# Substitutions in a minibinder against tetratricopeptide repeat protein 26

The target is tetratricopeptide repeat protein 26.

Target sequence: MGGKAALEAYKEAQETFLLIQSEKLRSDYVYLSWLARCYIMTRQARSAWELYLKMDTSTESFSLLQLIANDCYRMAQFYYAAKAFDVLERLDPSPEYWEGKRGACLGVFQLVIDGQESKERLREIVAMLKSTSNPQTEYFVRVIKKWAKKNDLSV

Starting minibinder: QKEVLKLLRKQLKVVIRNYGEVYLEIMRERRDDEELRLARRIFRREKKKMEEEAEEFLEKFEEEIEEQ

Computed backbone of the complex, before any changes:
């Protein structure tokens, strides 16, 4: 089955999940996780992020954040992957989350270079990189700032 | 709500069956064959967990409909 057919299946599932009326079911973690998957697979990462933001802090919200980070990264939706990994690293400092954040931030940078991402987001990824006390951050921030200067952007 | 449950049950089977195919297509452009093989193994495990979660959720949905 081709990638377009798979995306349509996720879009249809998204719509059907939204027809569920029970508030108990709509607050269930499995419901939220599936709705988030549907959003991410149809390139609506912002909507998945907003599901996370509406949750109270809990083991479930942490699990949803992990899902968002990983699935957005896999879909090359790097801005929302970076946001999710940044929060994960702050909640549970771990090399895995730093590595994910680094990769996602560099992914955003590459997309901006390619003209596929808003240049405004460069400031945000620089701030995310600076929030980590990792020696690698100085190098990456310097590379990003050098590129931005050559392109008349203030970061 | 009965029709929503019936439709969702069918839809989840399709999306779980196709889980990972979009990701693997993206990775094929950027990764070597060994990384793809590892990714397929990971997605297989994730599919199994997704099937278990989906079945549990659909059962809850069915129970709520019957309780009305």
């Amino acid at each position: 089955m081709g990638g377009k057919a798979a995306l349509e299946a996720y879009k249809e599932a998204q719509e059907t999940f939204l027809l569920i009326q029970s508030e108990k079911l709509r607050s269930d973690y499995v419901y939220l996780s599936w709705l988030a998957r549907c959003y991410i697979m149809t390139r609506q990462a912002r909507s998945a992020w907003e599901l996370y933001l509406k949750m109270d802090t809990s083991t479930e919200s942490f699990s949803l954040l992990q899902l968002i980070a990983n699935d957005c990264y896999r879909m090359a939706q790097f801005y929302y992957a970076a946001k999710a990994f940044d929060v994960l690293e702050r909640l549970d400092p771990s090399p895995e989350y730093w590595e994910g954040k680094r990769g996602a931030c560099l992914g955003v940078f590459q997309l901006v270079i390619d003209g596929q991402e808003s240049k405004e987001r460069l400031r945000e990824i620089v701030a995310m990189l600076k929030s980590t006390s990792n020696p690698q951050t100085e190098y990456f921030v310097r590379v990003i700032k050098k590129w931005a200067k050559k392109n008349d952007l203030s970061v | 709500q009965k029709e929503v449950l019936k439709l969702l049950r069918k839809q989840l089977k399709v999306v779980i069956r196709n889980y990972g195919e979009v990701y693997l297509e993206i990775m094929r452009e950027r990764r070597d064959d060994e990384e793809l093989r590892l990714a397929r193994r990971i997605f297989r495990r994730e599919k199994k967990k997704m099937e278990e979660e989906a079945e549990e959720f659909l059962e809850k949905f069915e129970e709520e409909i019957e309780e009305q």

All structures and binding outcomes here are computed predictions, untested by experiment.

## Y23M+E25N+A54K

The Y23M+E25N+A54K mutant is expected to be a weaker binder than the starting design. Met23 rests against target Met41, Arg74 and Met75, as the tyrosine did, while binder positions 25 and 54 make little contact before or after. However, target Arg74 loses its hydrogen bond to binder Tyr19 and its salt bridge to binder Glu46, which may explain the decline.

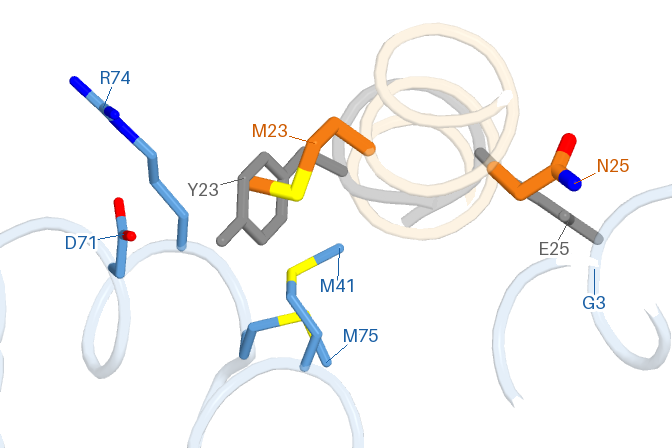
Y23M and E25N near target Gly3, Met41, Arg74 and Met75, with old side chains gray, new ones orange and target residues blue. Only one of the repeated predictions is pictured each time, with dashes for its possible hydrogen bonds; the description keeps to bonds found in a majority of the models.

## Q1N+E25L+A54I+E64D

With Q1N+E25L+A54I+E64D, predicted binding is about unchanged, and the starting design is retained. Asn1 gives up the glutamine's hydrogen bonds to the backbone of target Leu19 and Gln21, while Ile54 gains packing against target Trp34. Asp64 preserves the hydrogen bond to target Ser22, and position 25 remains peripheral. Loss and gain may cancel.

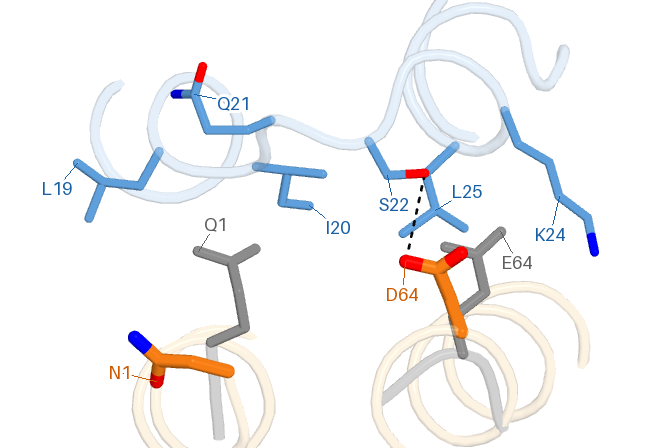
E64D and Q1N near target Leu19, Gln21, Ser22 and Leu25.

## V4N+N18R+F57R

V4N+N18R+F57R is expected to make a much weaker binder. No reliable complex emerges, so the new contacts are unknown. Binder Val4 had covered target Leu19, Asn18 had touched target Met1, and Phe57 had nestled among target Ile20, Leu25, Val30 and Tyr31. A charged arginine probably suits that hydrophobic patch poorly.

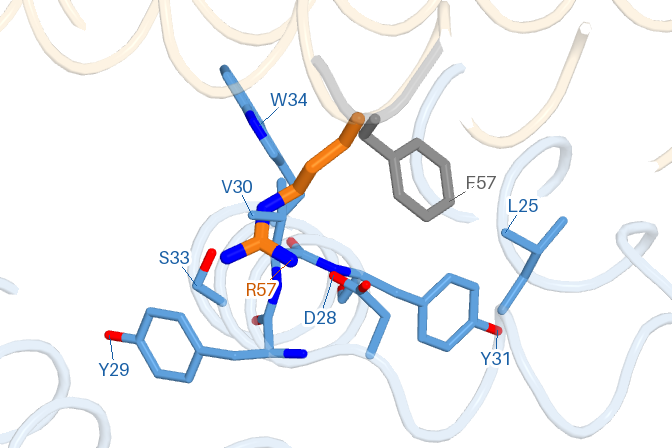
F57R, overlaid on the earlier design's pose, near target Leu25, Asp28, Val30 and Tyr31.

## K10R+Q11L+Y23H+E53L

The K10R+Q11L+Y23H+E53L mutant is expected to be a stronger binder and becomes the best design so far. In the binder's first helix, Leu11 lies against target Glu12, Ala13 and Thr16 without the glutamine's hydrogen bonds, and Arg10 makes no lasting contact. His23 keeps the tyrosine's neighbors. Leu53 still meets target Val30 but cannot form the old salt bridge to target Arg37.

Binder Tyr19 also gains packing with Arg37 and a hydrogen bond to target Asp71. Nonpolar contact may outweigh the lost polar bonds, though no single substitution can be credited. All four carry forward.

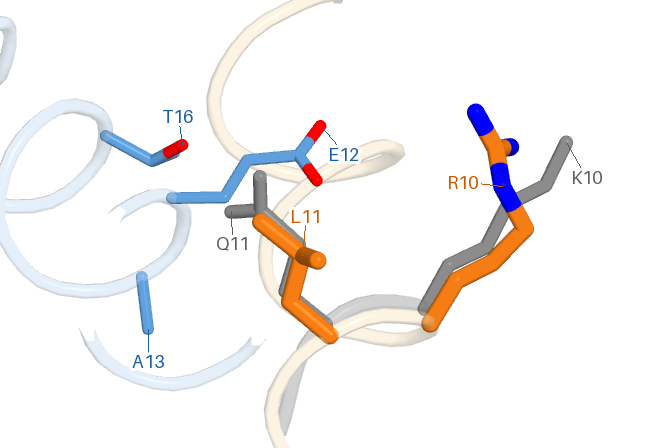
Q11L and K10R near target Glu12, Ala13 and Thr16.

## I26V+E46L+M50Q+K60Y

Adding I26V+E46L+M50Q+K60Y gives what is expected to be a much weaker binder. Leu46 and Tyr60, in the binder's third helix, forfeit salt bridges to target Arg37 and Asp28, respectively. Val26 still reaches target Met75, while Gln50 puts a polar amide where methionine lay against target Trp34 and Arg37. The lost charge pairing is a plausible cause.

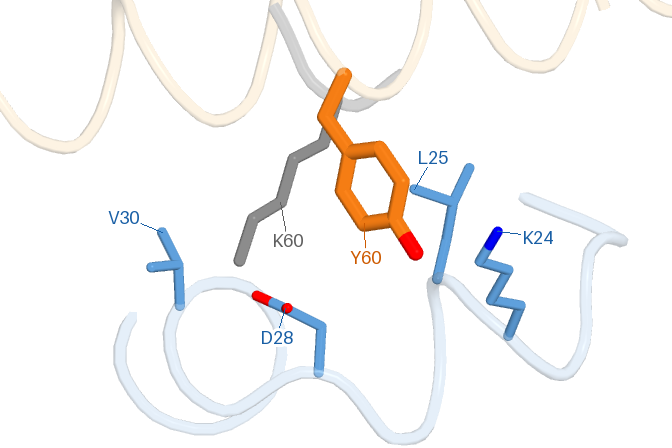
K60Y near target Lys24, Leu25 and Asp28.

## I26A+E35L+A39Q

For I26A+E35L+A39Q, the prediction is much weaker binding than for the best design so far. Ala26, in the binder's second helix, no longer reaches target Met75, and binder Tyr19 loses contact with target Arg37 and Asp71. Position 35 stays off the interface. A new hydrogen bond from Gln39 to target Arg74 apparently cannot compensate.

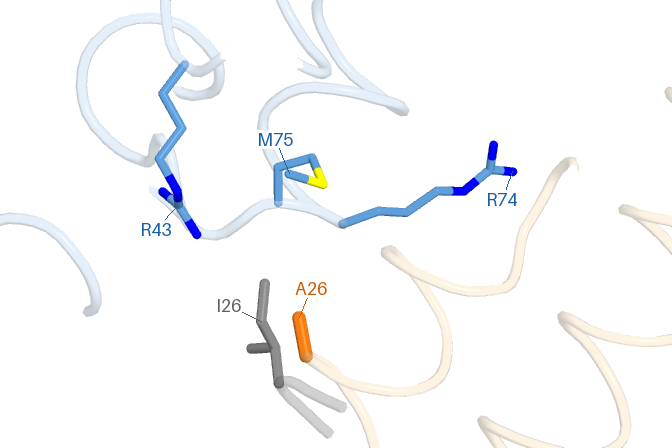
I26A near target Arg43, Arg74 and Met75.

## V4G+L8Y+V22H

V4G+L8Y+V22H is expected to bind much more weakly, and its placement on the target is uncertain. The original residues all supplied nonpolar contact: Val4 with target Leu19, Leu8 with target Thr16 and Phe17, and Val22 with target Gly3, Leu7 and Met75. Glycine removes a side chain, while tyrosine and histidine may be too bulky or polar.

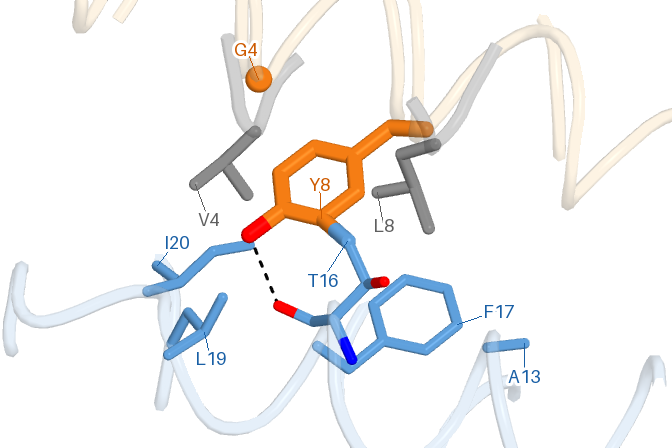
L8Y and V4G near target Thr16, Phe17 and Leu19.

## V15P+N18L+E21V

A much weaker binder is also expected from V15P+N18L+E21V. Pro15 keeps the valine's contacts with target Ala9 and Tyr10 but loses target Trp34, and proline may strain the binder's first helix. Leu18 extends the asparagine's contact from target Ala6 to Ala5, while Val21 loses a marginal touch on target Gly2.

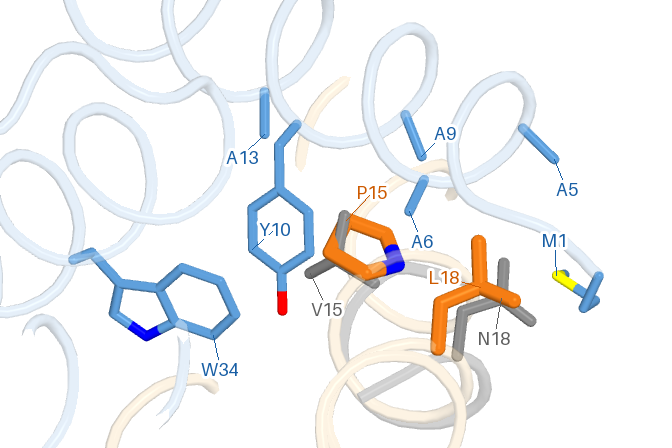
V15P and N18L near target Ala5, Ala6, Ala9, Tyr10 and Trp34.

## L8V+Y19R+F61Y+E64A

The L8V+Y19R+F61Y+E64A mutant is expected to be a far weaker binder. Tyr19, in a binder loop, had hydrogen-bonded to target Arg37, Asp71 and Arg74. Arg19 forms a salt bridge with the aspartate but sits close to both arginines, which probably repel it. Val8 loses target Thr16, Ala64 loses the hydrogen bond to target Ser22, and Tyr61 retains the packing on target Ile20 and Leu25.

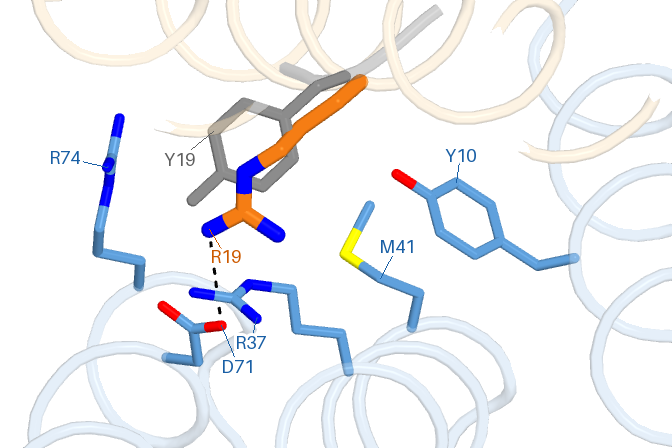
Y19R near target Arg37, Asp71 and Arg74.

## L8S+L11Q+V15L+E21A

With L8S+L11Q+V15L+E21A, predicted binding falls sharply, and no dependable binding arrangement is found. Ser8 and Gln11 replace leucines that lay along target Glu12, Ala13, Thr16 and Phe17, probably thinning the binder's hydrophobic face. Leu15 branches farther from the backbone than valine and may fit poorly beside target Tyr10 and Trp34. Binder Glu21 had made almost no contact.

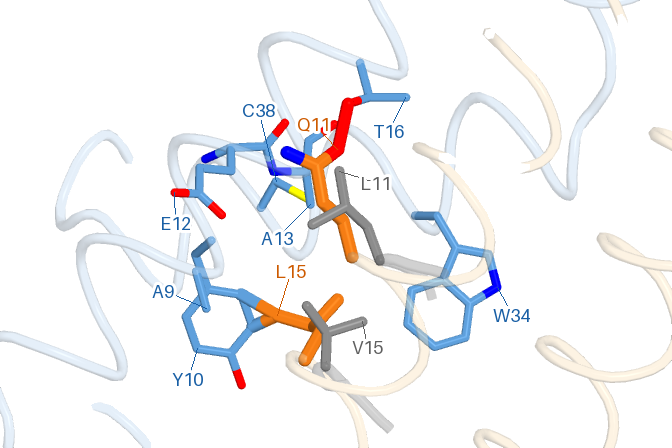
V15L and L11Q near target Tyr10, Glu12, Ala13, Thr16 and Trp34.

## V15G+L53M+A54I

V15G+L53M+A54I is expected to yield a much weaker binder. Gly15 keeps a backbone hydrogen bond to target Tyr10 but loses all packing against target Ala9, Tyr10 and Trp34. Met53 touches target Tyr29 as well as Val30, and Ile54 stays against Trp34. Since A54I appeared earlier in a neutral mutant, the emptied position 15 is the likelier culprit.

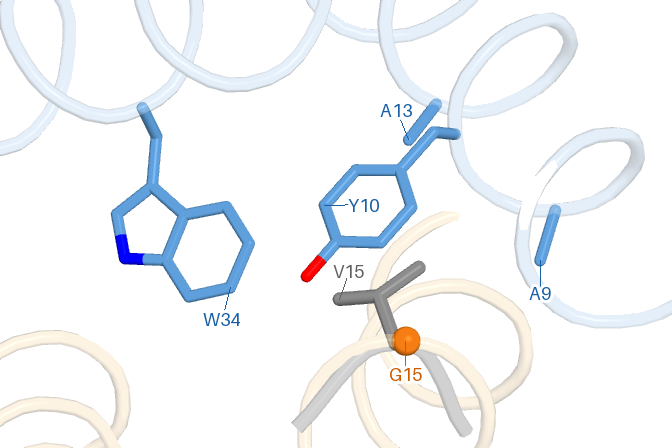
V15G near target Ala9, Tyr10 and Trp34.

## L8T+H23F+F61V

The combination L8T+H23F+F61V is expected to weaken binding greatly. Phe23 keeps the histidine's contacts with target Met41, Arg74 and Met75. The other substitutions shorten side chains: Thr8 reaches target Phe17 but no longer Thr16, and Val61 reaches target Leu25 but no longer Ile20. This reduced coverage may account for the result.

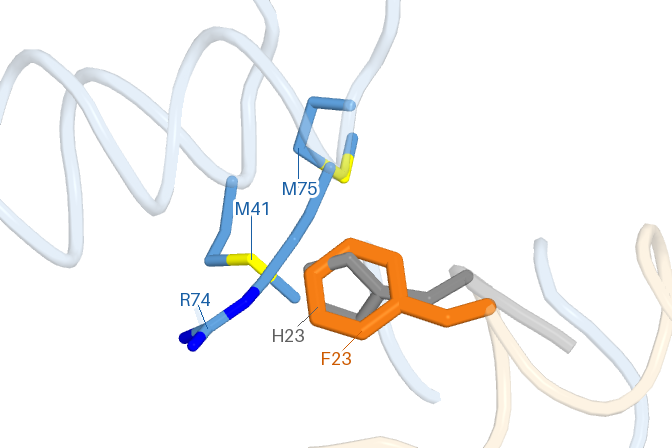
H23F near target Met41, Arg74 and Met75.

## Y19R+F57M+F61W

Y19R+F57M+F61W is predicted to be a much weaker binder than the best design so far. Arg19 again pairs with target Asp71 while crowding the like charges of target Arg37 and Arg74. Met57 gains target Trp34 but relinquishes Ile20, Leu25 and Tyr31, which the larger Trp61 now covers. Repulsion at binder position 19 would fit both mutants carrying arginine there.

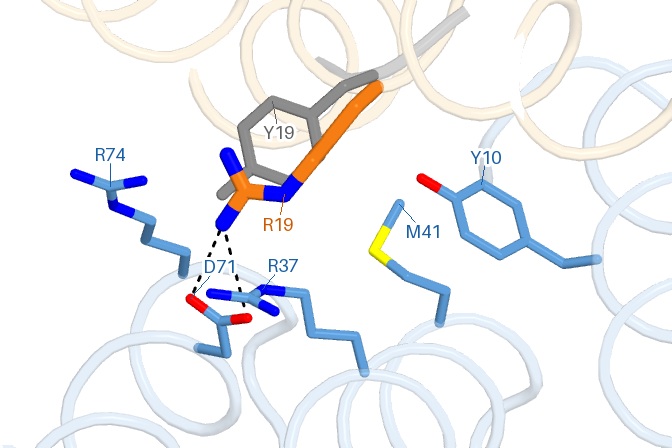
Y19R near target Tyr10, Arg37, Asp71 and Arg74.

## E46N+A54L+F61I

The E46N+A54L+F61I mutant is expected to be a far weaker binder, and it cannot be placed convincingly on the target. Asn46 lacks the charge that paired the glutamate with target Arg37. Leu54 adds bulk where alanine already touched target Trp34, and Ile61 removes the ring that lay on target Ile20 and Leu25. Any of these could contribute.

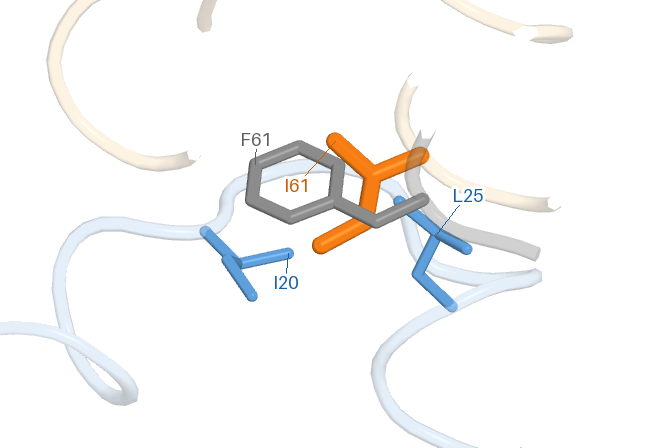
F61I near target Ile20 and Leu25.

## I16V+H23Y+L53E

I16V+H23Y+L53E, which restores two starting residues, is expected to give a weaker binder. Each position keeps its partners: Val16 meets target Trp34, Tyr23 meets target Met41, Arg74 and Met75, and Glu53 meets target Val30, without regaining its salt bridge. Binder Leu11, however, slips off target Ala13 and Thr16. The contacts do not reveal which substitution is responsible.

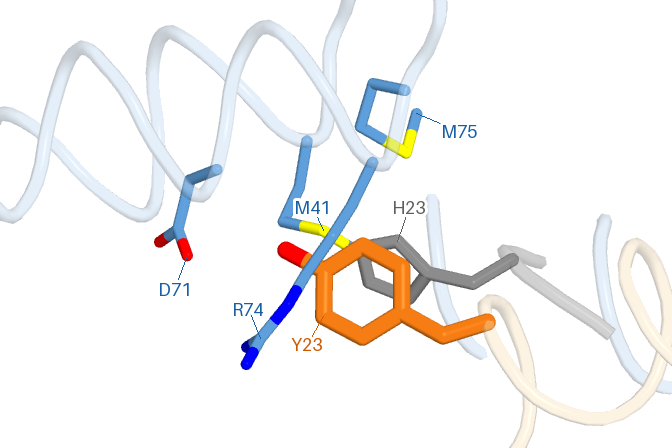
H23Y near target Met41, Arg74 and Met75.

## V15I+R17E+F57I

With V15I+R17E+F57I, the design is expected to be a stronger binder, and this mutant becomes the best design so far. Ile15 keeps valine's branching near the backbone and adds a carbon against target Ala9, Tyr10 and Trp34. Ile57 trades the phenylalanine's contacts with target Phe17 and Ile20 for Trp34, retaining Leu25, Val30 and Tyr31. Position 17 makes no stable contact either way.

Binder Leu11 and Val14 also settle against target Ala9, although Leu11 leaves target Thr16 and binder Ile16 leaves Trp34. A snugger nonpolar fit may explain the gain. All three substitutions carry forward.

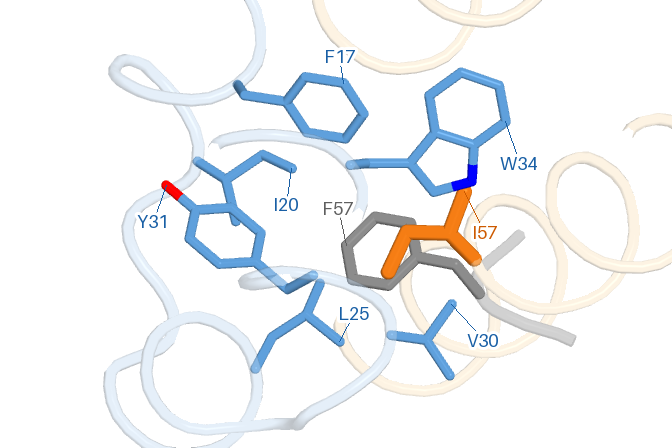
F57I near target Phe17, Ile20, Leu25, Val30, Tyr31 and Trp34.

## E29A+I57F+F61L

E29A+I57F+F61L is expected to be a much weaker binder than the best design so far. The restored Phe57 returns to target Phe17 and Ile20 but leaves Leu25 and Trp34. Leu61 also loses target Leu25, so neither position covers it, a possible cause of the drop. Position 29 remains off the interface, and binder Gln1 loses its hydrogen bonds to the target backbone.

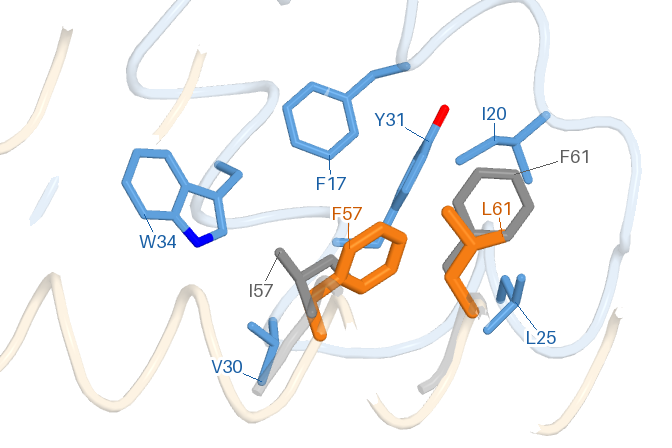
I57F and F61L near target Phe17, Ile20, Leu25 and Trp34.

## L8V+Y19F+E56H

For L8V+Y19F+E56H, a weaker binder is expected. Val8 keeps target Thr16 and Phe17, and position 19 only grazes the target with either ring. His56 loses the glutamate's contact with target Val30, and binder Gln1 again loses its hydrogen bonds. These modest changes leave the cause unclear.

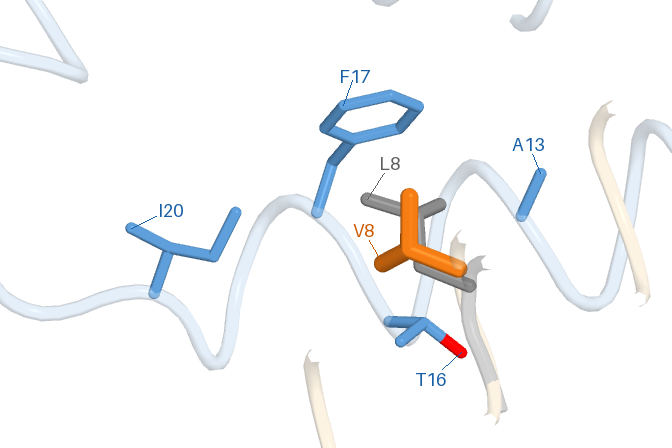
L8V near target Thr16 and Phe17.

## What the predictions favor

The best design overall carries K10R+Q11L+V15I+R17E+Y23H+E53L+F57I and is expected to be a much stronger binder than the starting design.

Final sequence: QKEVLKLLRRLLKVIIENYGEVHLEIMRERRDDEELRLARRIFRREKKKMEELAEEILEKFEEEIEEQ

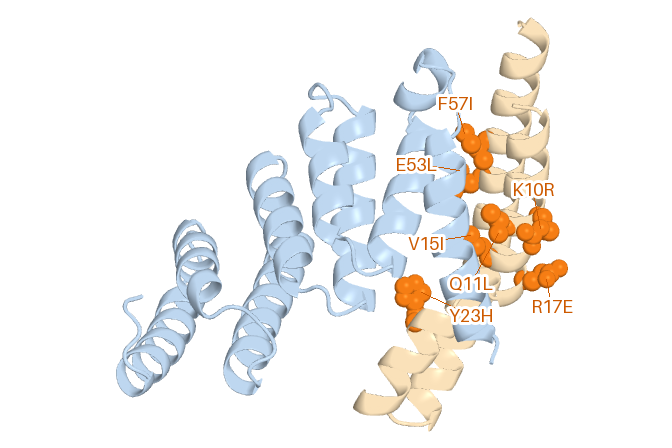
The final complex, with the target pale blue, the binder pale orange and side chains that differ from the start as orange spheres.

Because substitutions were always combined, preferences at individual positions are inferences. The predictions favor a hydrophobic first helix, with binder Val4, Leu7, Leu8, Leu11, Leu12 and Ile15 covering target Ala9, Tyr10, Ala13, Thr16, Phe17, Leu19 and Trp34. Every mutant replacing Leu8 is predicted to bind more weakly. Position 15 suits isoleucine or valine, whereas glycine, proline and leucine appear only in poorer designs.

In the second helix, binder Val22, His23 and Ile26 gather around target Met75. In the third, Met50, Leu53 and Ile57 meet target Trp34, and Phe61 covers target Ile20 and Leu25. No mutant replacing that phenylalanine fares well, even with another aromatic ring.

Polar pairs border this core: binder Glu46 with target Arg74 or Arg37, binder Lys60 with target Asp28, and binder Glu64 with target Ser22 and Lys24. The predictions favor keeping these charges, and they disfavor positive charge at binder position 19 beside the target's arginines, as well as very small or charged side chains in the hydrophobic core.